# Nanobody mutations against a four helix bundle protein

The target was a four helix bundle protein from the Microgenomates group.

Target sequence: MYNLEKRLEKFFERIIKLCKKCPITPITKRIIPQLVASGGSVPANWAEATEAMSKKDFIKSTKICRKEAKESKVWLKGLKIAVNSSDPEFDLLIQEANELTYILTSILTKTDTK

Starting nanobody, numbered sequentially rather than by an antibody scheme: EVQLVESGGGLVQPGGSLTLSCAASGFAVSINLMAWYRQAPGKKRELVAGILEDGTTLYMDSVKGRFTISRDNAKNSVYLQMNSLRAEDTAVYYCATRPLELIRGGRVLQDLWGQGTLVTVSS

Structure prediction before any mutation:
Amino acid sequence: MYNLEKRLEKFFERIIKLCKKCPITPITKRIIPQLVASGGSVPANWAEATEAMSKKDFIKSTKICRKEAKESKVWLKGLKIAVNSSDPEFDLLIQEANELTYILTSILTKTDTK
Amino acid sequence: EVQLVESGGGLVQPGGSLTLSCAASGFAVSINLMAWYRQAPGKKRELVAGILEDGTTLYMDSVKGRFTISRDNAKNSVYLQMNSLRAEDTAVYYCATRPLELIRGGRVLQDLWGQGTLVTVSS
């Protein structure tokens, strides 16, 4: 059974685990908190969307969820460069952020046609 | 000693199938993220598919529905089943990981790659 909520929570969990493997340097010290914040905002805003009291609020929270997934991709790319690492998790998480963006866009498109 | 050995590459016709194998030694695939990459002549190495320690799989759009990644913990191996092969799938395929057993001091000590196995799709 598909469960978007659990998938978004796992996205955040994977971001945390990846960040724990990264060395702390002057550069990563600035990137890691941003990535953790945007990564956590993804499941948090979806949780808000699923509890929305109106269609307008659902759309708003879902758009924020999508925005944070896109932002996480930016920070992931930056962190990958900053650690100079070929850890496959960087590429896998970037691809997941793309897929999450597509899923959330599809949800918004279907919601707008009603 | 820690290594990855790919095998199963070869020449195949368009539309054909091929199974790649990646045998790991010196660490357990069961607790590590494993991925397949490929590099075509003149191109950058690109991700193809990955499998997480909990069995979750991820695929690039270009191979979704055609390729399947799997893991056999008893054989300490990872596989890539490639179906409906196309000319653009021609590349050297690499298995890759960063074993948790080699992490030290909060830094990953070594990315681990195999030597690669060539897949050629041509008529």
């Amino acid at each position: 059974m598909y469960n978007l909520e659990k998938r978004l929570e796992k996205f955040f969990e994977r971001i945390i685990k990846l960040c724990k493997k990264c060395p702390i340097t002057p550069i990563t010290k600035r990137i890691i908190p941003q990535l953790v914040a945007s990564g956590g905002s993804v499941p948090a805003n979806w949780a808000e969307a699923t509890e929305a009291m109106s269609k307008k609020d659902f759309i708003k929270s879902t758009k924020i969820c999508r925005k944070e997934a896109k932002e996480s991709k930016v920070w992931l790319k930056g962190l990958k460069i900053a650690v100079n690492s070929s850890d496959p998790e960087f590429d896998l998480l970037i691809q997941e952020a793309n897929e999450l963006t597509y899923i959330l866009t599809s949800i918004l498109t279907k919601t707008d046609t009603k | 000693e820690v290594q990855l050995v790919e095998s199963g590459g070869g020449l195949v016709q368009p539309g054909g199938s091929l199974t790649l194998s990646c045998a790991a030694s010196g660490f357990a695939v069961s607790i590590n993220l494993m991925a397949w990459y490929r590099q075509a002549p003149g191109k950058k190495r690109e991700l193809v598919a990955g499998i997480l320690e909990d069995g979750t799989t991820l695929y690039m759009d270009s191979v979704k529905g055609r390729f399947t990644i799997s893991r056999d913990n008893a054989k300490n191996s990872v596989y890539l089943q490639m179906n409906s092969l196309r000319a653009e799938d021609t590349a050297v395929y690499y298995c890759a990981t960063r074993p948790l057993e080699l992490i030290r001091g909060g830094r990953v000590l070594q990315d681990l790659w195999g030597q690669g196995t060539l897949v050629t799709v041509s008529s």

The structures and the changes in binding described here were all predicted, and none was measured.

## 1. I103Q

In the binder's CDR3, I103 rested against target K21. When I103Q was applied, binding was predicted to persist essentially unchanged. The glutamine found no lasting partner, suggesting that the isoleucine contact had been worth little. The starting design remained the parent.

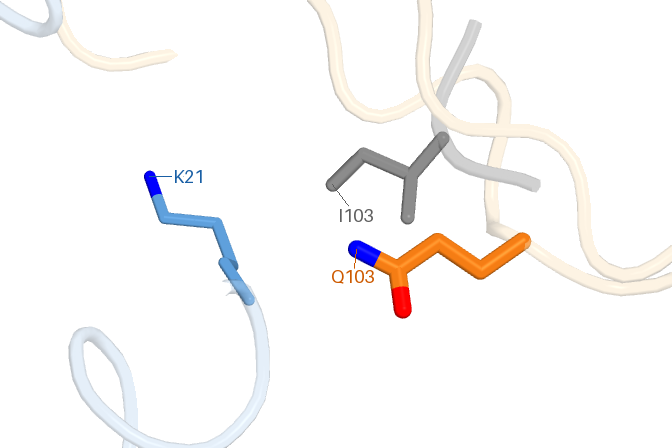
I103Q near target K21, overlaid on the mutant's pose, with the old side chain gray, the new one orange and the target blue. Throughout, dashed lines are the polar contacts of just the one model drawn; the text follows the consensus of the predictions, so the two can differ.

## 2. G50F

G50 in CDR2 only grazed target L92. Once G50F was made, the modelled interaction was undermined, and the mutation was dropped. The mutant could not be placed reliably on the target; there was probably too little room for a ring where glycine had been.

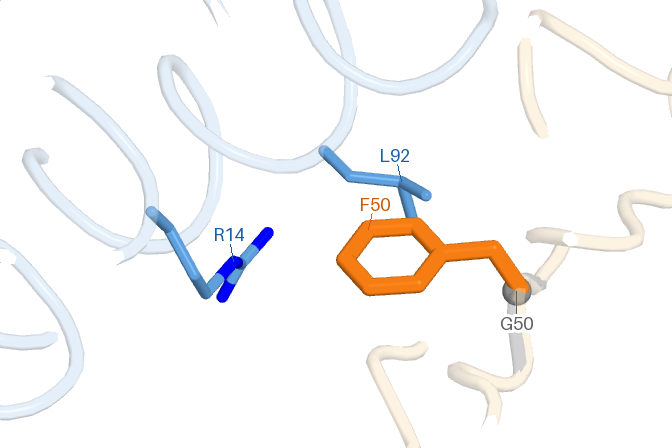
G50F overlaid on the parent's pose, with target R14 and L92.

## 3. A35L, L58F and T97A

A35 in CDR1 lay against target P88, which T97 in CDR3 just brushed, while L58 in CDR2 covered target L92 and E96. Together, A35L, L58F and T97A were predicted to be unfavorable for binding and were discarded. No dependable pose emerged. Added bulk may have crowded the interface, but the three effects could not be separated.

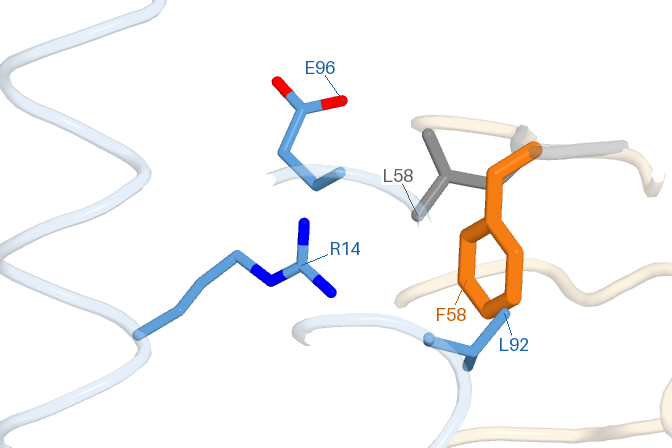
L58F overlaid on the parent's pose, with target R14, L92 and E96.

## 4. L52E

L52 in CDR2 leaned on target R14. With L52E applied, binding was expected to weaken, so leucine stayed. Glutamate can pair with arginine, but the model gave no settled arrangement. Nonpolar contact along the arginine may have mattered more than an opposite charge.

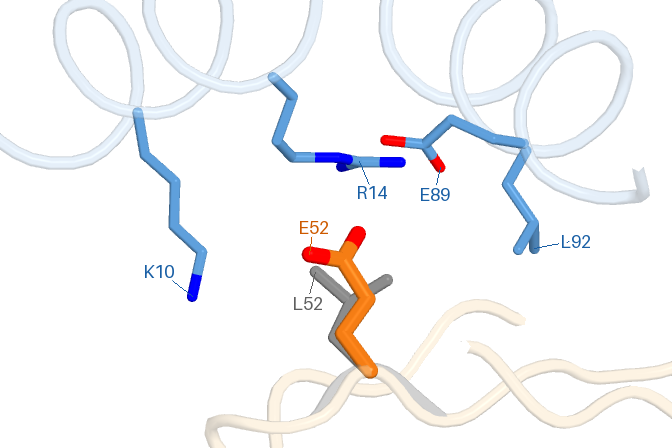
L52E overlaid on the parent's pose, with target K10, R14, E89 and L92.

## 5. L58F

This mutant changed only binder L58, which lay across target L92 and E96. Once L58F was made, the predicted interaction suffered, and the parent was kept. The pose was uncertain, perhaps because the rigid ring fitted poorly. This mutation could thus have contributed to the loss in mutant 3.

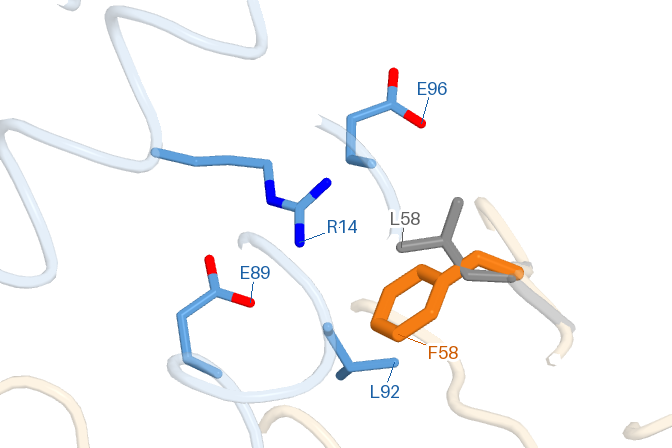
L58F overlaid on the parent's pose, with target R14, E89, L92 and E96.

## 6. R98S

R98 in CDR3 reached a target loop, hydrogen bonding to S85 and lying against D87 in a salt bridge. R98S was computed to be highly favorable for binding, and this mutant became the parent. The serine hydrogen bonded to target K21 and D87, while binder D111 lost its bond to the backbone of target S86. A small polar group may have sat more easily between the two charges, though the contacts did not explain so large a gain.

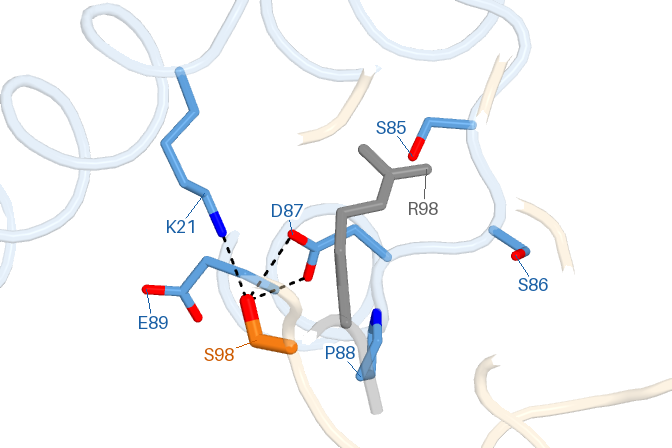
R98S with target K21 and S85 through E89.

## 7. L109Y

L109 in CDR3 had no consistent contact with the target. When L109Y was applied, predicted binding stayed about level, and the mutation was not kept. The tyrosine found no partner either, which presumably explained its lack of effect in this parent.

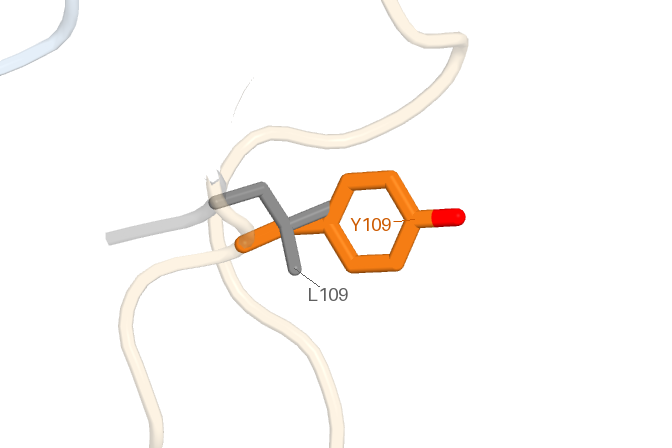
L109Y, with no target residue near enough to draw.

## 8. E101L

E101, also in CDR3, had no regular partner on the target. Once E101L was made, the modelled interaction remained much as in the parent, which was retained. Leucine did not engage the target either, so the charge here seemed to matter little.

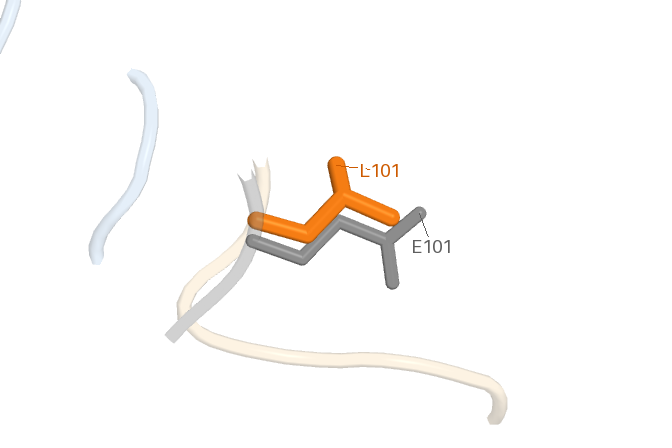
E101L, with no target residue close enough to show.

## 9. L58R, S98R and L109Y

In the parent, L58 touched target L92, Q95 and E96, S98 hydrogen bonded to target K21 and D87, and L109 had no stable contact. The combination of L58R, S98R and L109Y was predicted to favor binding and became the new parent.

The pose shifted. Binder R58 formed a salt bridge with target E96, despite the nearby positive charges of target R7 and R14. The restored R98 regained target S85 and D87 and added a hydrogen bond to the backbone of target K21, a residue that binder Y109 now lay against. Binder D111 recovered its bond to the target S86 backbone and also touched and hydrogen bonded to target S85. Since serine had earlier outperformed R98 and L109Y alone had been neutral, the mutations probably depended on one another in the shifted pose.

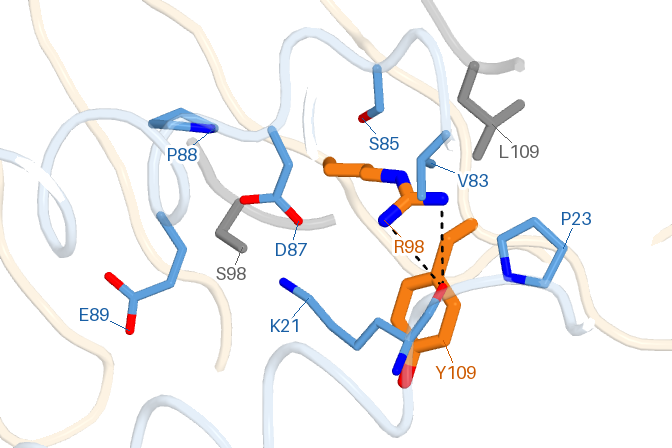
S98R and L109Y with target residues including K21, S85 and D87.

## 10. G106R

G106 in CDR3 made no sustained contact with the target. With G106R applied, binding was expected to hold about steady, and the parent stood. The arginine picked up no partner, so it probably remained in solvent.

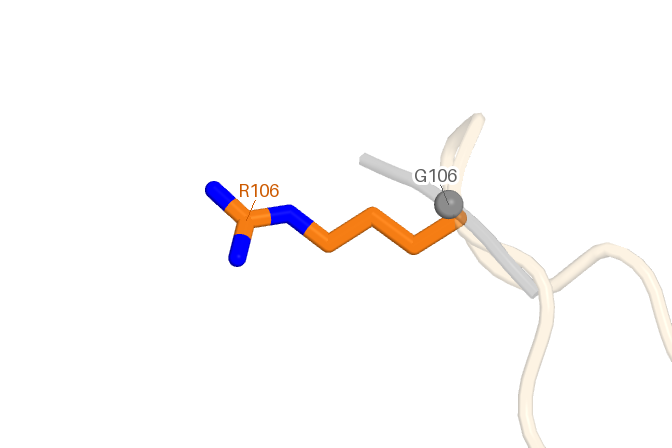
G106R, with no target residue within drawing range.

## 11. T97L

T97, at the base of CDR3, lightly touched target P88. Once T97L was made, the computed interaction was severely undermined, and threonine was kept. No reliable pose was found. Leucine may have been too large to let the target's proline settle against the binder.

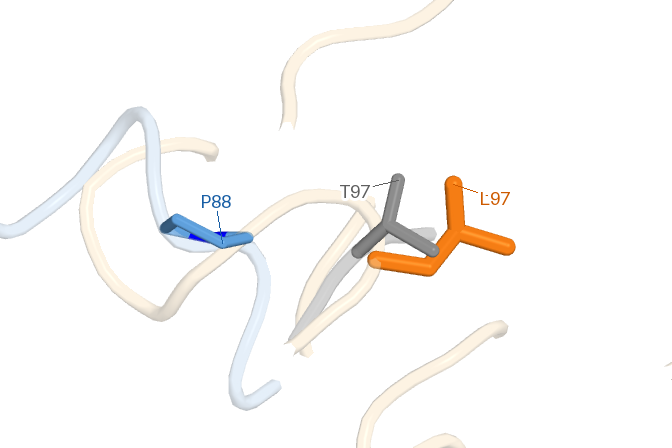
T97L overlaid on the parent's pose, with target P88.

## 12. L33N, L52E and T56Y

L33 in CDR1 sat against target P88, E89 and L92; in CDR2, L52 met target R14 and T56 hydrogen bonded to target K10. Together, L33N, L52E and T56Y were predicted to be very unfavorable and were set aside. The mutant had no well-defined placement. L52E had already hurt in an earlier parent, and the other two may have cost further packing and a hydrogen bond.

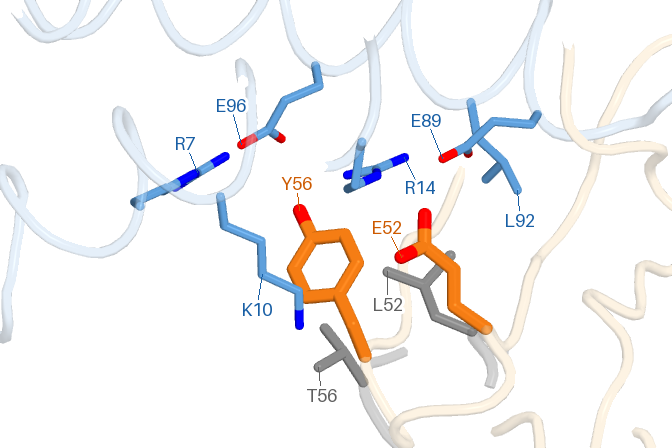
L52E and T56Y overlaid on the parent's pose, with target residues including K10 and R14.

## 13. Y109F

Y109 in CDR3 lay against target K21. When Y109F was applied, removing just the hydroxyl, binding was predicted to weaken sharply, so tyrosine stayed. The ring still met K21, but hydrogen bonds vanished elsewhere, from binder R98 to target S85 and from binder D111 and W113 to target S86. The hydroxyl may therefore have helped hold CDR3 in register with that loop.

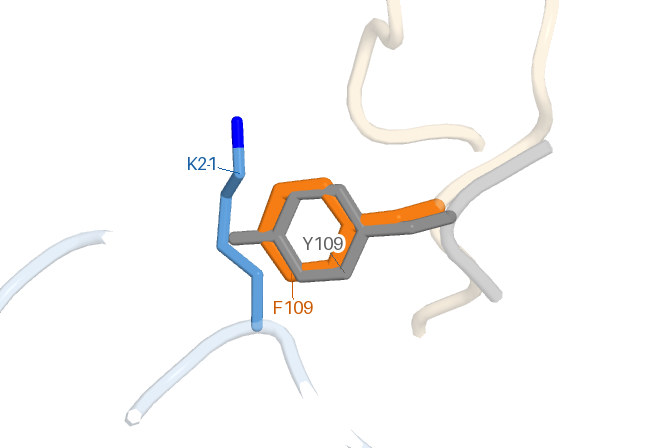
Y109F with target K21.

## 14. R58G, R98F and D111N

Binder R58 and R98 formed salt bridges with target E96 and D87, respectively. R98 also bonded to target K21 and S85, and D111 in CDR3 held target S85 and S86. Once R58G, R98F and D111N were made, the modelled interaction was badly damaged, and none was kept. No trustworthy pose remained, plausibly because several polar anchors had been disturbed at once.

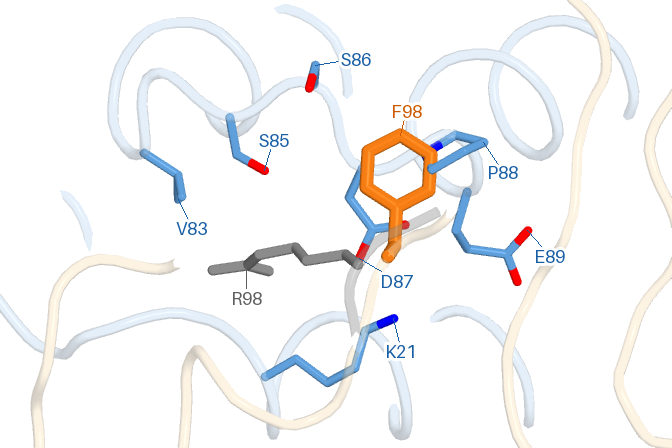
R98F overlaid on the parent's pose, with target residues including K21, S85 and D87.

## 15. D111T

Binder D111 nestled against target S85 and S86, hydrogen bonding to both, including the S86 backbone. D111T was computed to be strongly unfavorable and was dropped. Threonine still touched target S86 and bonded to the S86 and D87 backbones, but lost the other serine contacts. Hydrogen bonds from binder R98 to the target K21 backbone and from binder W113 to target S86 also disappeared. The carboxylate seemed to organize a network that a hydroxyl could not sustain.

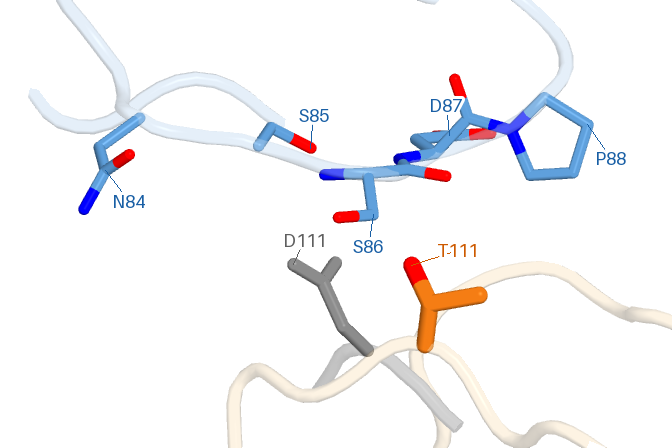
D111T with target N84 through P88.

## 16. L33Y

Binder L33 faced the patch formed by target P88, E89 and L92. When L33Y was applied, binding was expected to fall steeply, and the parent was retained. The model could not settle on a pose, most likely because tyrosine was too bulky so close to the helix.

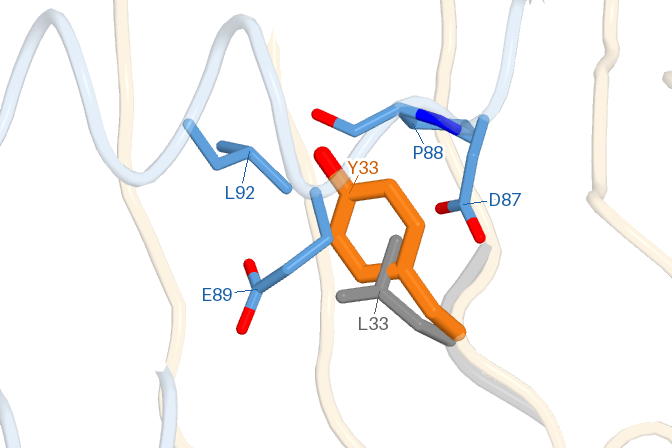
L33Y overlaid on the parent's pose, with target D87, P88, E89 and L92.

## 17. L33P

Here proline replaced the same leucine beside target P88, E89 and L92. Once L33P was made, the predicted interaction was greatly weakened, and the mutation was discarded. The binder's placement was doubtful. Proline lacks an amide hydrogen and restricts the backbone, so it may have distorted the end of CDR1.

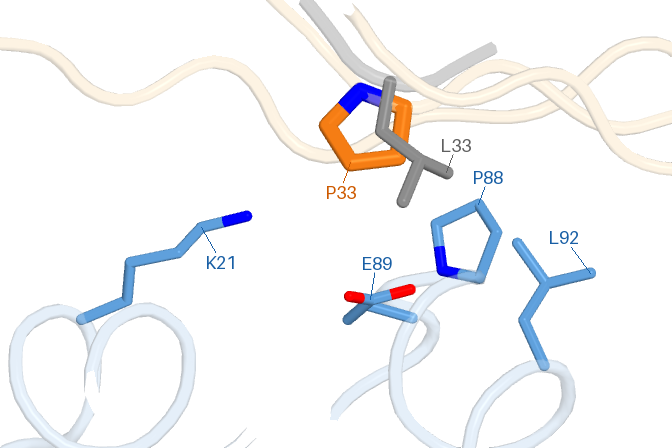
L33P with target K21, P88, E89 and L92.

## 18. L33V, R98G and D111V

Binder L33 contacted target P88, E89 and L92, while binder R98 and D111 between them held target K21 and S85 through D87. Together, L33V, R98G and D111V were predicted to be highly unfavorable and were not carried forward. V33 only skimmed target E89 and L92, and G98 scarcely reached target D87 and P88. V111 rested on target S86 and D87, binder P99 gained contact with D87, and binder W113 lost its hydrogen bond to S86. The new packing apparently could not replace the polar network.

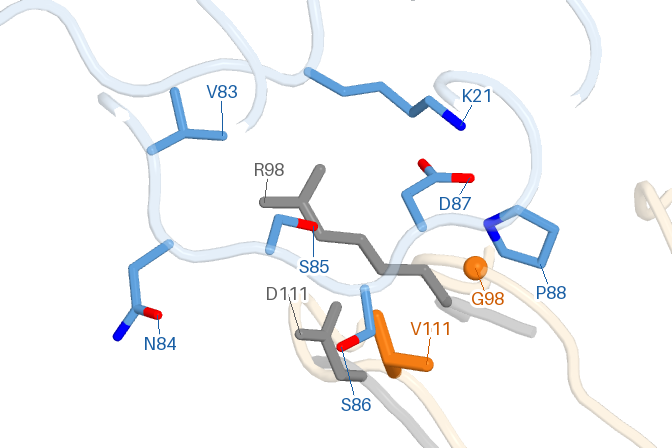
D111V and R98G with target K21 and V83 through P88.

## 19. L33V

This mutant shortened binder L33, against target P88, E89 and L92, and left CDR3 alone. When L33V was applied, binding was predicted to strengthen, and the mutation was kept. Valine touched the same residues only lightly, so added contact did not explain the gain. A compact nonpolar side chain may have eased crowding without proline's backbone penalty. The loss in mutant 18 therefore probably came from its CDR3 mutations.

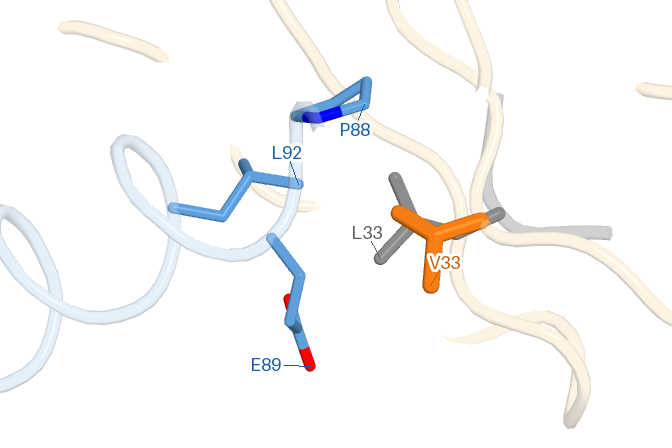
L33V with target P88, E89 and L92.

## What this target wants from a binder

The best design was mutant 19, which carried L33V, L58R and L109Y and was predicted to bind far better than the start.

Final sequence: EVQLVESGGGLVQPGGSLTLSCAASGFAVSINVMAWYRQAPGKKRELVAGILEDGTTRYMDSVKGRFTISRDNAKNSVYLQMNSLRAEDTAVYYCATRPLELIRGGRVYQDLWGQGTLVTVSS

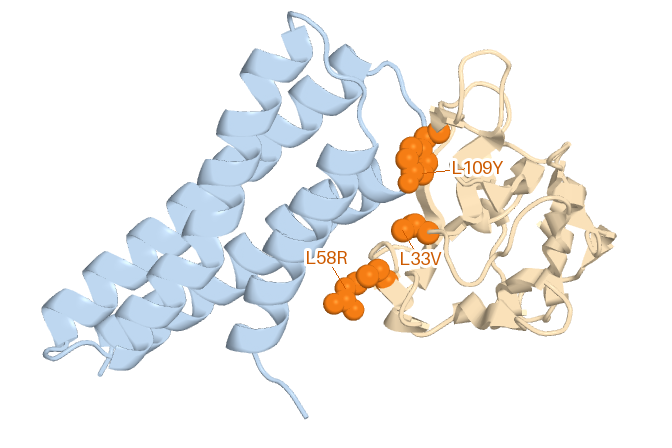
The final complex, with the target pale blue, the binder pale orange and side chains that differ from the start as orange spheres.

The predictions favored a polar grip on the target loop from S85 to D87, supplied by the binder's D111, R98 and framework W113. They also favored tyrosine, hydroxyl included, at binder position 109 beside target K21. Position 98 depended on context: serine was much preferred at first, but arginine belonged to the best combination.

Around target P88, D91 and L92, the favored binder had compact side chains, V33, A35, G50 and T97, alongside framework Y37 and L47. Its CDR2 offered L52 to target R14, D54 and T56 to target K10, and R58 to target E96. Framework M60 and K64 met target Q95 and E99, though neither was varied.

The predictions argued against aromatic rings at binder positions 33, 50 and 58, proline at 33, leucine at 97, glutamate at 52, and giving up the D111 carboxylate. The changes tried at 101, 103 and 106 made little difference to predicted binding.